The starting design was a 68-residue minibinder that laid three strands against helices and loops of its target, a YbjN domain-containing protein from Pseudomonadota. Every structure and effect described here was computed, and none was confirmed by experiment.

Target sequence: MTNLASEDPVAALHNPLDLLEQLVAEQDWAYDRISDDEVSAVVPGSWCEYQLRFFWREEESVLQVACAFDMRVPDAKRGVIYETLGLINERMWMGHFELWSEDGTVLFRHASFLDEDVSGMSLNHAELLIQCAISECERLYPVFQFVLWAGKKPGEALESALLETAGEA

Starting binder: NPDDFRAQLFPLRDEDGNREVFVIVRAPGGPPHFALFELDDDFDFDLEEFLDSLGISIDDFFEALRRQ

Co-folded model of the target and the binder:
Amino acid sequence: MTNLASEDPVAALHNPLDLLEQLVAEQDWAYDRISDDEVSAVVPGSWCEYQLRFFWREEESVLQVACAFDMRVPDAKRGVIYETLGLINERMWMGHFELWSEDGTVLFRHASFLDEDVSGMSLNHAELLIQCAISECERLYPVFQFVLWAGKKPGEALESALLETAGEA
Amino acid sequence: NPDDFRAQLFPLRDEDGNREVFVIVRAPGGPPHFALFELDDDFDFDLEEFLDSLGISIDDFFEALRRQ
Repeated sequence: MTNLASEDPVAALHNPLDLLEQLVAEQDWAYDRISDDEVSAVVPGSWCEYQLRFFWREEESVLQVACAFDMRVPDAKRGVIYETLGLINERMWMGHFELWSEDGTVLFRHASFLDEDVSGMSLNHAELLIQCAISECERLYPVFQFVLWAGKKPGEALESALLETAGEA
Repeated sequence: NPDDFRAQLFPLRDEDGNREVFVIVRAPGGPPHFALFELDDDFDFDLEEFLDSLGISIDDFFEALRRQ
């Protein structure tokens, strides 16, 4: 094949945000396609509205999902939340929770490479990213409130959440 | 009406090992409400007072928990 790639160069790679935008629109969530590189949606969760965002970096073929709580961690509680994050993240198989130091936002974040040989992200992959981000936020929101509101030590808060089975979908 | 809110109840312990119950309740579109109770002889009364302040009957609260 002397010039297969040069005779019919691959049309611009499919932007995975096109599929993600379609999926959030199908949920009837309020959303905004902010740019070619960002989609934002408001998810009506059990305990708060989650801010779900997707970021696409075409040059690296990296997709990031972020799903933020509606809470703001006060400066005095940052130390105990950093400890809580350490214990939570130790147990996470995929993604992580973090605290943005500038504004006190707590969020789930995950990044993945996409396969350049396929027309972008599969429907199953997109659905799993959305579902996982929301599910992890639903599962861990109480732990942060045990620490922030109820004043529990991070280890105790996490252990109590691991024992709870109410609210399983 | 148990469909008007989400609720969950979590067993916790205080520093002395006494049992506690953390309660979270939220009507859609509103803020979450929290309470922490000792699990003692007064628990049912204290829970009912908290729920009354939110306009929620204790029967509806437990029905909402069962449905989740």

Binder R6, Q8, I24 and R26 gathered around W47 in a target loop, with R6 hydrogen bonding to target S46 and R26 to the loop's backbone. Binder F10, L12, F22 and F34 covered a largely hydrophobic helical patch formed by target P142, Q145, F146, W149 and A150. Target K152 made a salt bridge with binder E20 and a backbone hydrogen bond with binder R13. Each variant was built on and compared with the best design so far, called the template.

The first variant was D14E/F34N. Binder D14 had grazed target K152, while F34 had rested on target Q145 and W149. The pair probably left the binder binding far less tightly, according to the prediction. No reliable pose emerged. A small polar asparagine may have been a poor partner for the tryptophan, although the two substitutions were not separated.

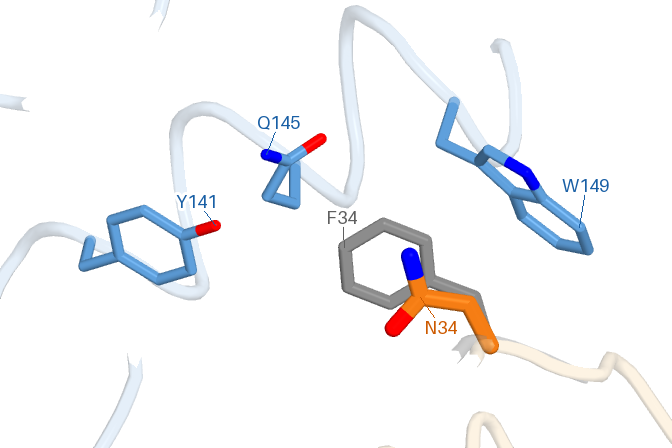
F34N overlaid on the earlier design's pose, with the old side chain gray, the new one orange, and target Y141, Q145 and W149 blue. Each close-up shows one of several predicted models, with close polar atoms joined by dashes; the text follows the consensus of the predictions, so the two can differ.

Q8R/L39D changed a glutamine lying against target W47 and a loop leucine with no lasting target contact. With both in place, the binder appeared to roughly match the template in predicted binding. R8 kept the W47 contact and formed a salt bridge with target E168, while D39 stayed uninvolved. Exposed charge pairs often gain little over contact with water, which may have applied here.

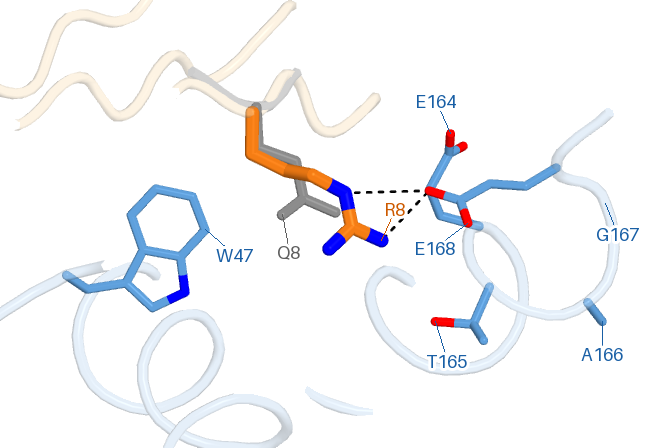
Q8R beside target W47, E164 and E168.

I24M replaced a second-strand isoleucine that had leaned on target W47. With it, the binder's computed hold on the target tightened, and this variant became the template. M24 still touched W47 and also reached target Y141 and P142. The longer, flexible side chain seemed to fill space between the target's loop and helix.

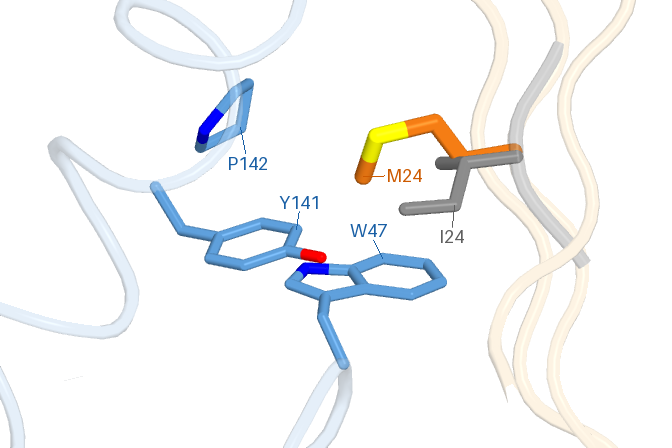
I24M among target W47, Y141 and P142.

F34Y added a hydroxyl to the ring that sat against target Q145 and W149. This probably left the modelled binding far weaker. The binder could no longer be placed with confidence. Since tyrosine kept the aromatic ring, the site may have lacked room or a hydrogen-bond partner for the hydroxyl.

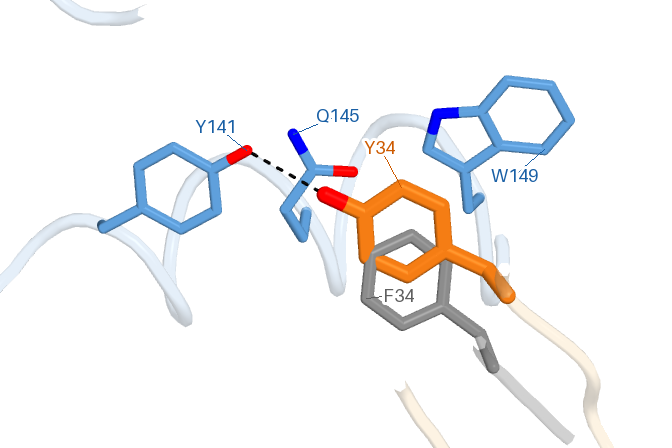
F34Y near target Y141, Q145 and W149.

F10I/L12V altered the first strand, where F10 had contacted target P142, F146 and E164, and L12 had contacted target F146 and K152. With these substitutions, the binder appeared to fall far short of the template in predicted affinity. I10 kept P142, V12 kept F146, and both reached target A157. Contacts shifted elsewhere too, and binder R13 lost its backbone hydrogen bond to target K152. The smaller, branched side chains likely covered the helix less well.

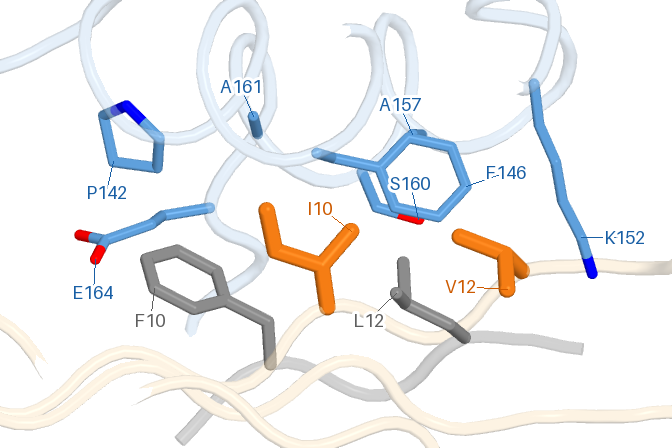
F10I/L12V with target P142, F146, K152, A157 and E164.

R6E reversed the charge of a residue lying along target S46 and W47. The binder's predicted hold loosened. E6 touched the same residues, so the contacts did not explain the loss, though repulsion from the target's acidic C-terminal stretch was one possibility.

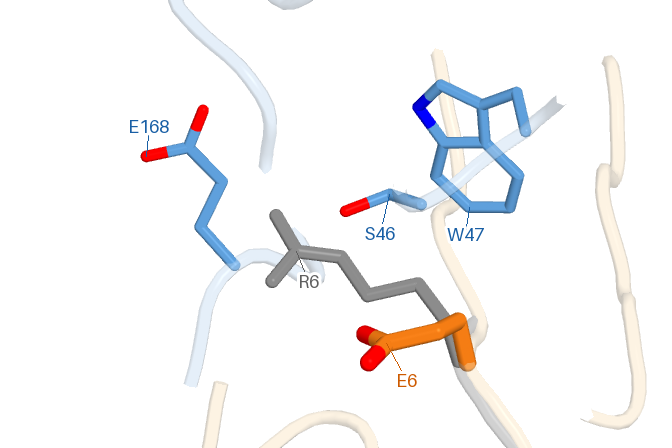
R6E with target S46, W47 and E168.

M24Y/A35K replaced the methionine spanning target W47, Y141 and P142, along with an alanine that brushed target W149. As modelled, the pair probably left the binder binding far less tightly. No dependable arrangement was found. A rigid tyrosine may have crowded the space methionine filled, or lysine may have been unwelcome beside W149.

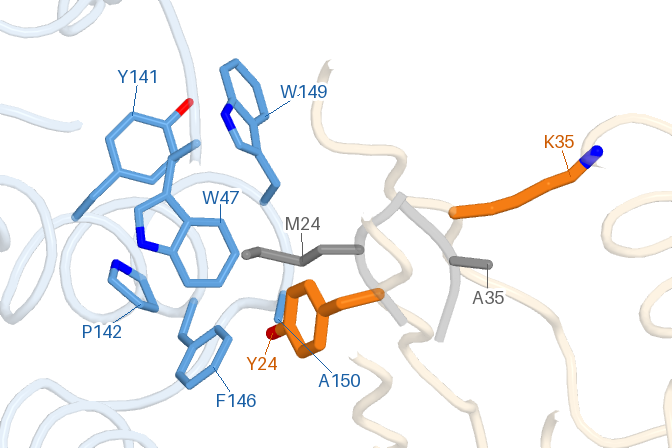
M24Y/A35K around target W47, Y141, P142 and W149.

L9R/F10V changed a leucine at the fringe of target E164 and the phenylalanine on target P142, F146 and E164. With both in place, the binder appeared to greatly underperform the template in computed binding. Its position became uncertain. Loss of the large ring was a plausible cause, as in F10I/L12V, but R9 could also have contributed.

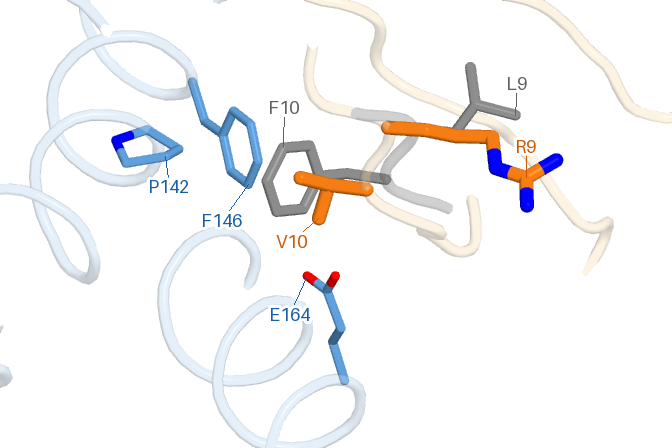
L9R/F10V beside target P142, F146 and E164.

P11L/L65A replaced a first-strand proline that skimmed target S160 and E164, and a second-helix leucine with no persistent target contact. The modelled hold tightened, and both substitutions entered the template. L11 only grazed S160 and A65 made no regular contact, so the interface offered no clear explanation. Removing proline might have steadied the strand, but neither substitution was tested alone.

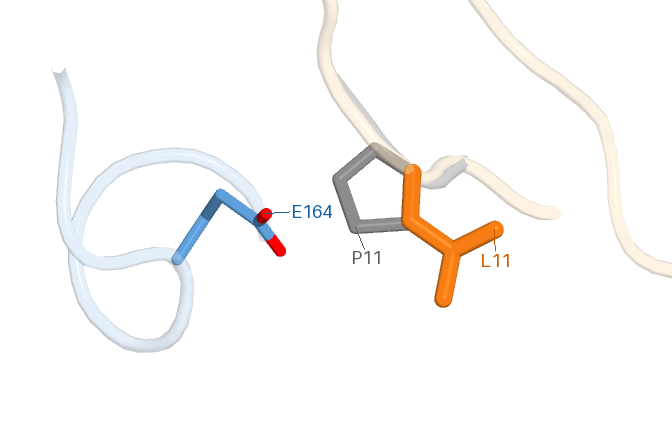
P11L near target E164.

In E20W/R26T, the old glutamate had paired with target K152. The old arginine had hydrogen bonded to the backbone of target G45, S46 and W47 while lying against W47 and C48. The pair probably left predicted binding far weaker. There was no trustworthy pose to inspect. Tryptophan could not form the salt bridge and threonine was likely too short to reach the loop, so either loss could have mattered.

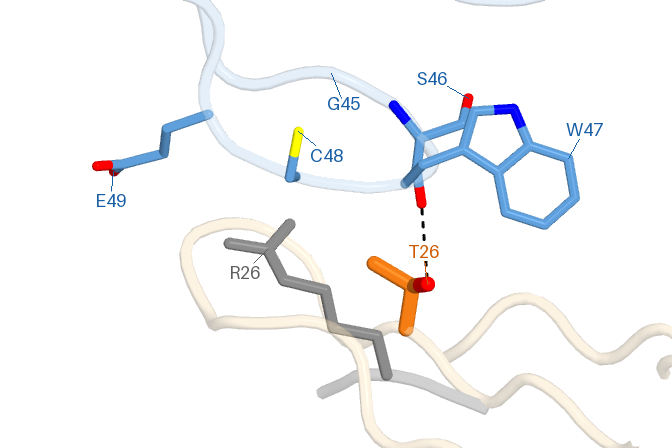
R26T beside the target stretch from G45 to E49.

F34A/L36F altered the third strand, where F34 met target Y141, Q145 and W149, and L36 also met W149. With these in place, the binder appeared to trail the template by a wide margin in modelled affinity. It found no convincing placement. Alanine presumably left a gap that a new ring two positions along could not fill.

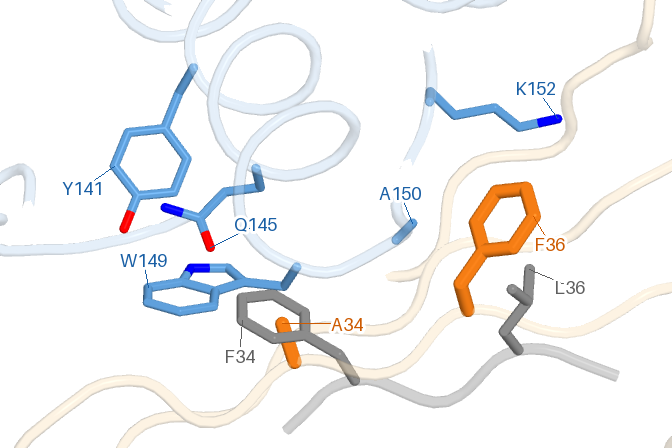
F34A/L36F with target Y141, Q145 and W149.

R6G removed the side chain that lay on target S46 and W47. With it, the computed hold loosened. G6 barely reached those residues, and binder R26 lost its hydrogen bond to the S46 backbone. A long side chain at position 6 may therefore have supported neighbouring contacts as well as its own.

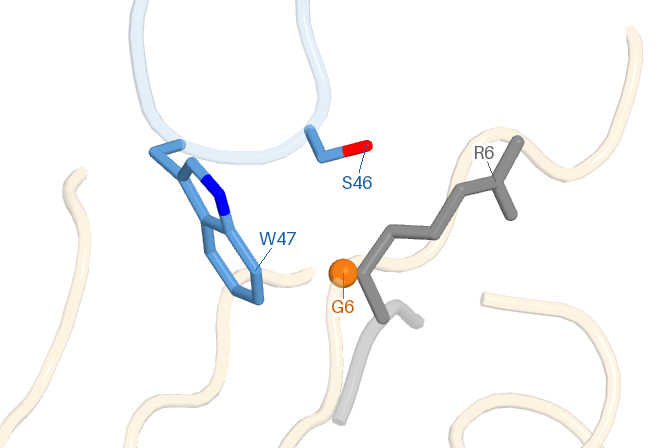
R6G next to target S46 and W47.

R6K/Q8R changed two residues resting on target W47, the first of which also touched target S46. The pair probably left the binder binding more tightly in the prediction, and it was carried into the template. K6 kept both contacts, while R8 stayed on W47 and formed a salt bridge with target E164. That pairing may have helped, but Q8R had earlier paired with target E168 in a variant with no net gain, so the credit could not be assigned to it alone.

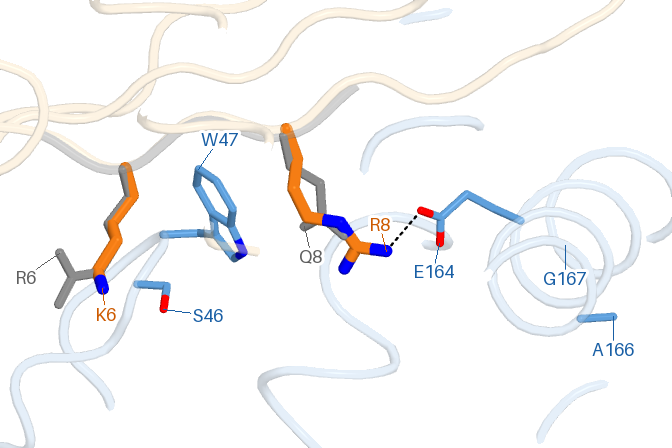
R6K/Q8R with target S46, W47 and E164.

A7V/F10M replaced an alanine in glancing contact with target W47 and the ring covering target P142, F146 and E164. With both present, the binder appeared far inferior to the template in predicted binding. No well-defined complex resulted. Methionine may not have reproduced the broad, flat face of phenylalanine, though the valine's share was unknown.

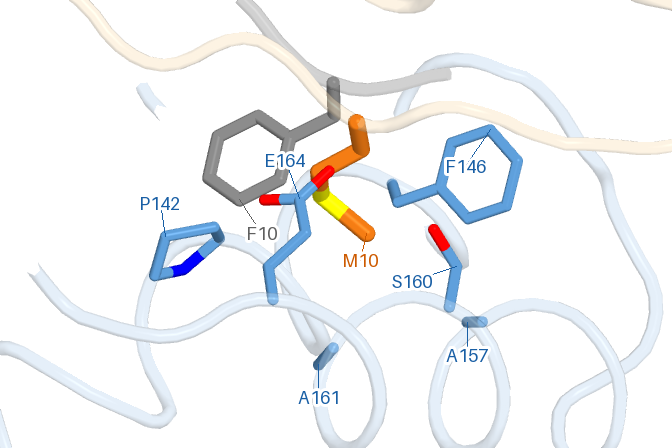
F10M among target P142, F146 and E164.

D16N/A35G changed a loop aspartate with no consistent target contact and the alanine at the edge of target W149. The modelled hold was essentially unchanged, and the template was kept. N16 remained unengaged and G35 still only brushed W149, suggesting that neither original side chain contributed much.

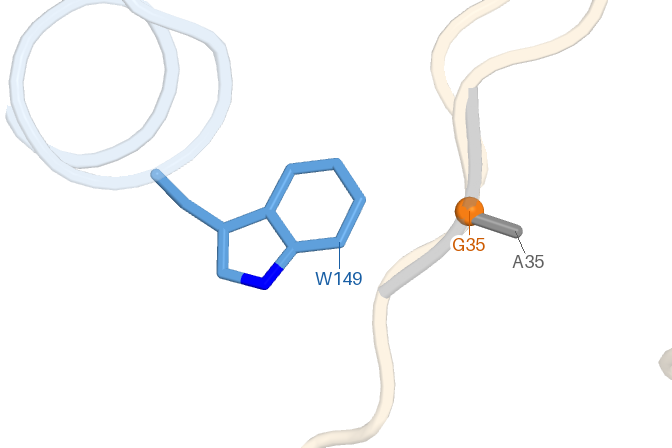
A35G beside target W149.

L9R/R26Q replaced the leucine that grazed target E164 and the arginine bonded to the target backbone from G45 to W47. Together they probably left computed binding far weaker. The pose was unresolved. Glutamine, shorter and uncharged, may have failed to reproduce arginine's hydrogen bonds, although L9R had also appeared in an earlier large loss.

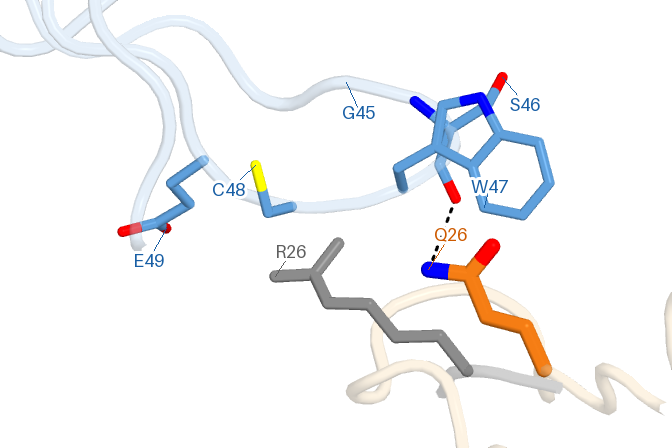
R26Q alongside target G45, S46, W47 and C48.

R26F/F34E put a ring in place of that loop-binding arginine, and an acid in place of the ring on target Y141, Q145 and W149. The predicted hold loosened sharply. F26 lay on target G45, W47, C48 and E49 without the arginine's hydrogen bonds, and E34 kept only W149. Binder K6 came off target W47, and binder L36 off target W149. New contacts, including a backbone hydrogen bond from binder G29 to target E49, apparently could not make up for these losses.

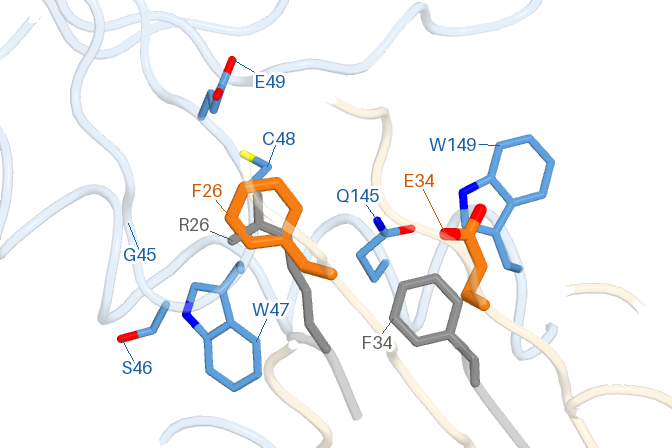
R26F/F34E with target G45 to E49, Q145 and W149.

K6E/R26L changed the lysine on target S46 and W47 and the arginine gripping the same loop's backbone. With these in place, the binder appeared to fall well below the template in expected affinity, a large loss. Its placement could not be trusted. Leucine had no side-chain hydrogen-bond donors, and glutamate at position 6 had already been unfavorable alone, so both may have contributed.

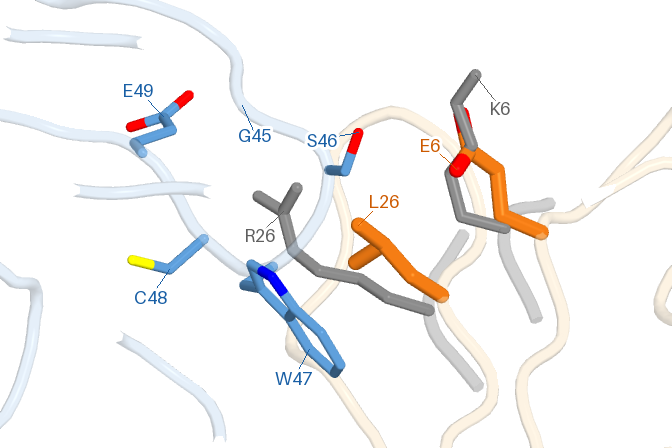
K6E/R26L around target G45, S46, W47 and C48.

R8V replaced the arginine that lay on target W47 and paired with target E164. It probably left the binder binding far less tightly, as computed. V8 still touched W47, but the salt bridge was gone and binder F34 lost contact with target Y141. A short, branched side chain seemed a poor fit where the longer glutamine and arginine had both been accommodated.

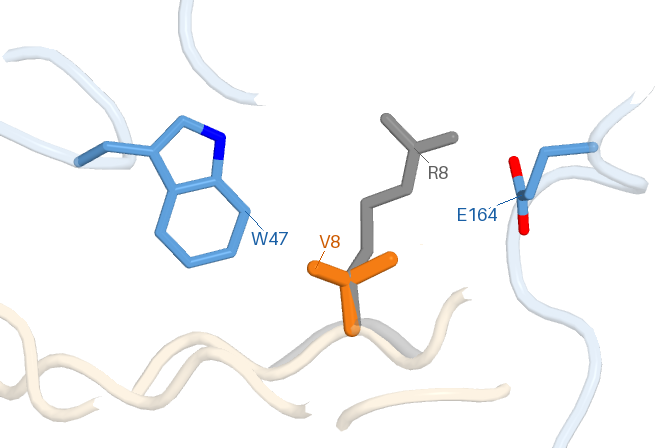
R8V with target W47 and E164.

The best design overall carried R6K/Q8R/P11L/I24M/L65A. It had a confidently modelled interface and was predicted to bind far better than the starting design.

Final binder: NPDDFKARLFLLRDEDGNREVFVMVRAPGGPPHFALFELDDDFDFDLEEFLDSLGISIDDFFEAARRQ

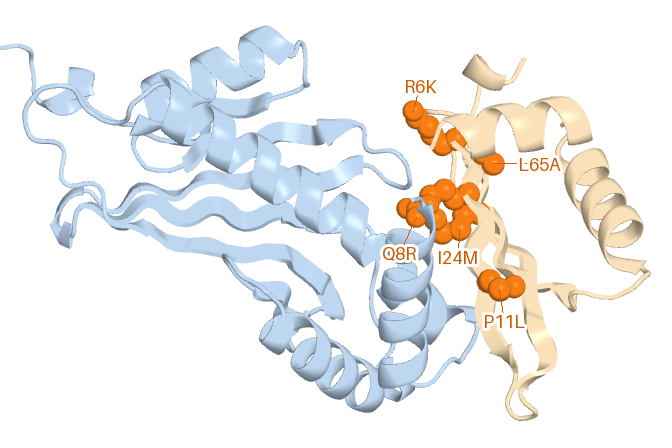
The final complex, with the target pale blue, the binder pale orange, and side chains that differ from the start as orange spheres.

The predictions favored a binder that engaged both the target's W47 loop and its neighbouring helical patch. At the loop, they favored arginine at binder position 26 for backbone hydrogen bonds, and long, positive side chains at positions 6 and 8, with R8 also reaching target E164. A flexible methionine at position 24 linked the loop to target Y141 and P142.

On the helical patch, they favored phenylalanines at binder positions 10, 22 and 34, flanked by leucines at 12 and 36, with binder E20 and the R13 backbone hydrogen bond holding target K152. Of these, only position 34 was varied alone, and positions 13 and 22 were never varied. The predictions disfavored an acid or glycine at position 6, valine at 8, and even an added hydroxyl at 34. Every variant that gave up binder F10, R26 or F34 was predicted to bind far more weakly.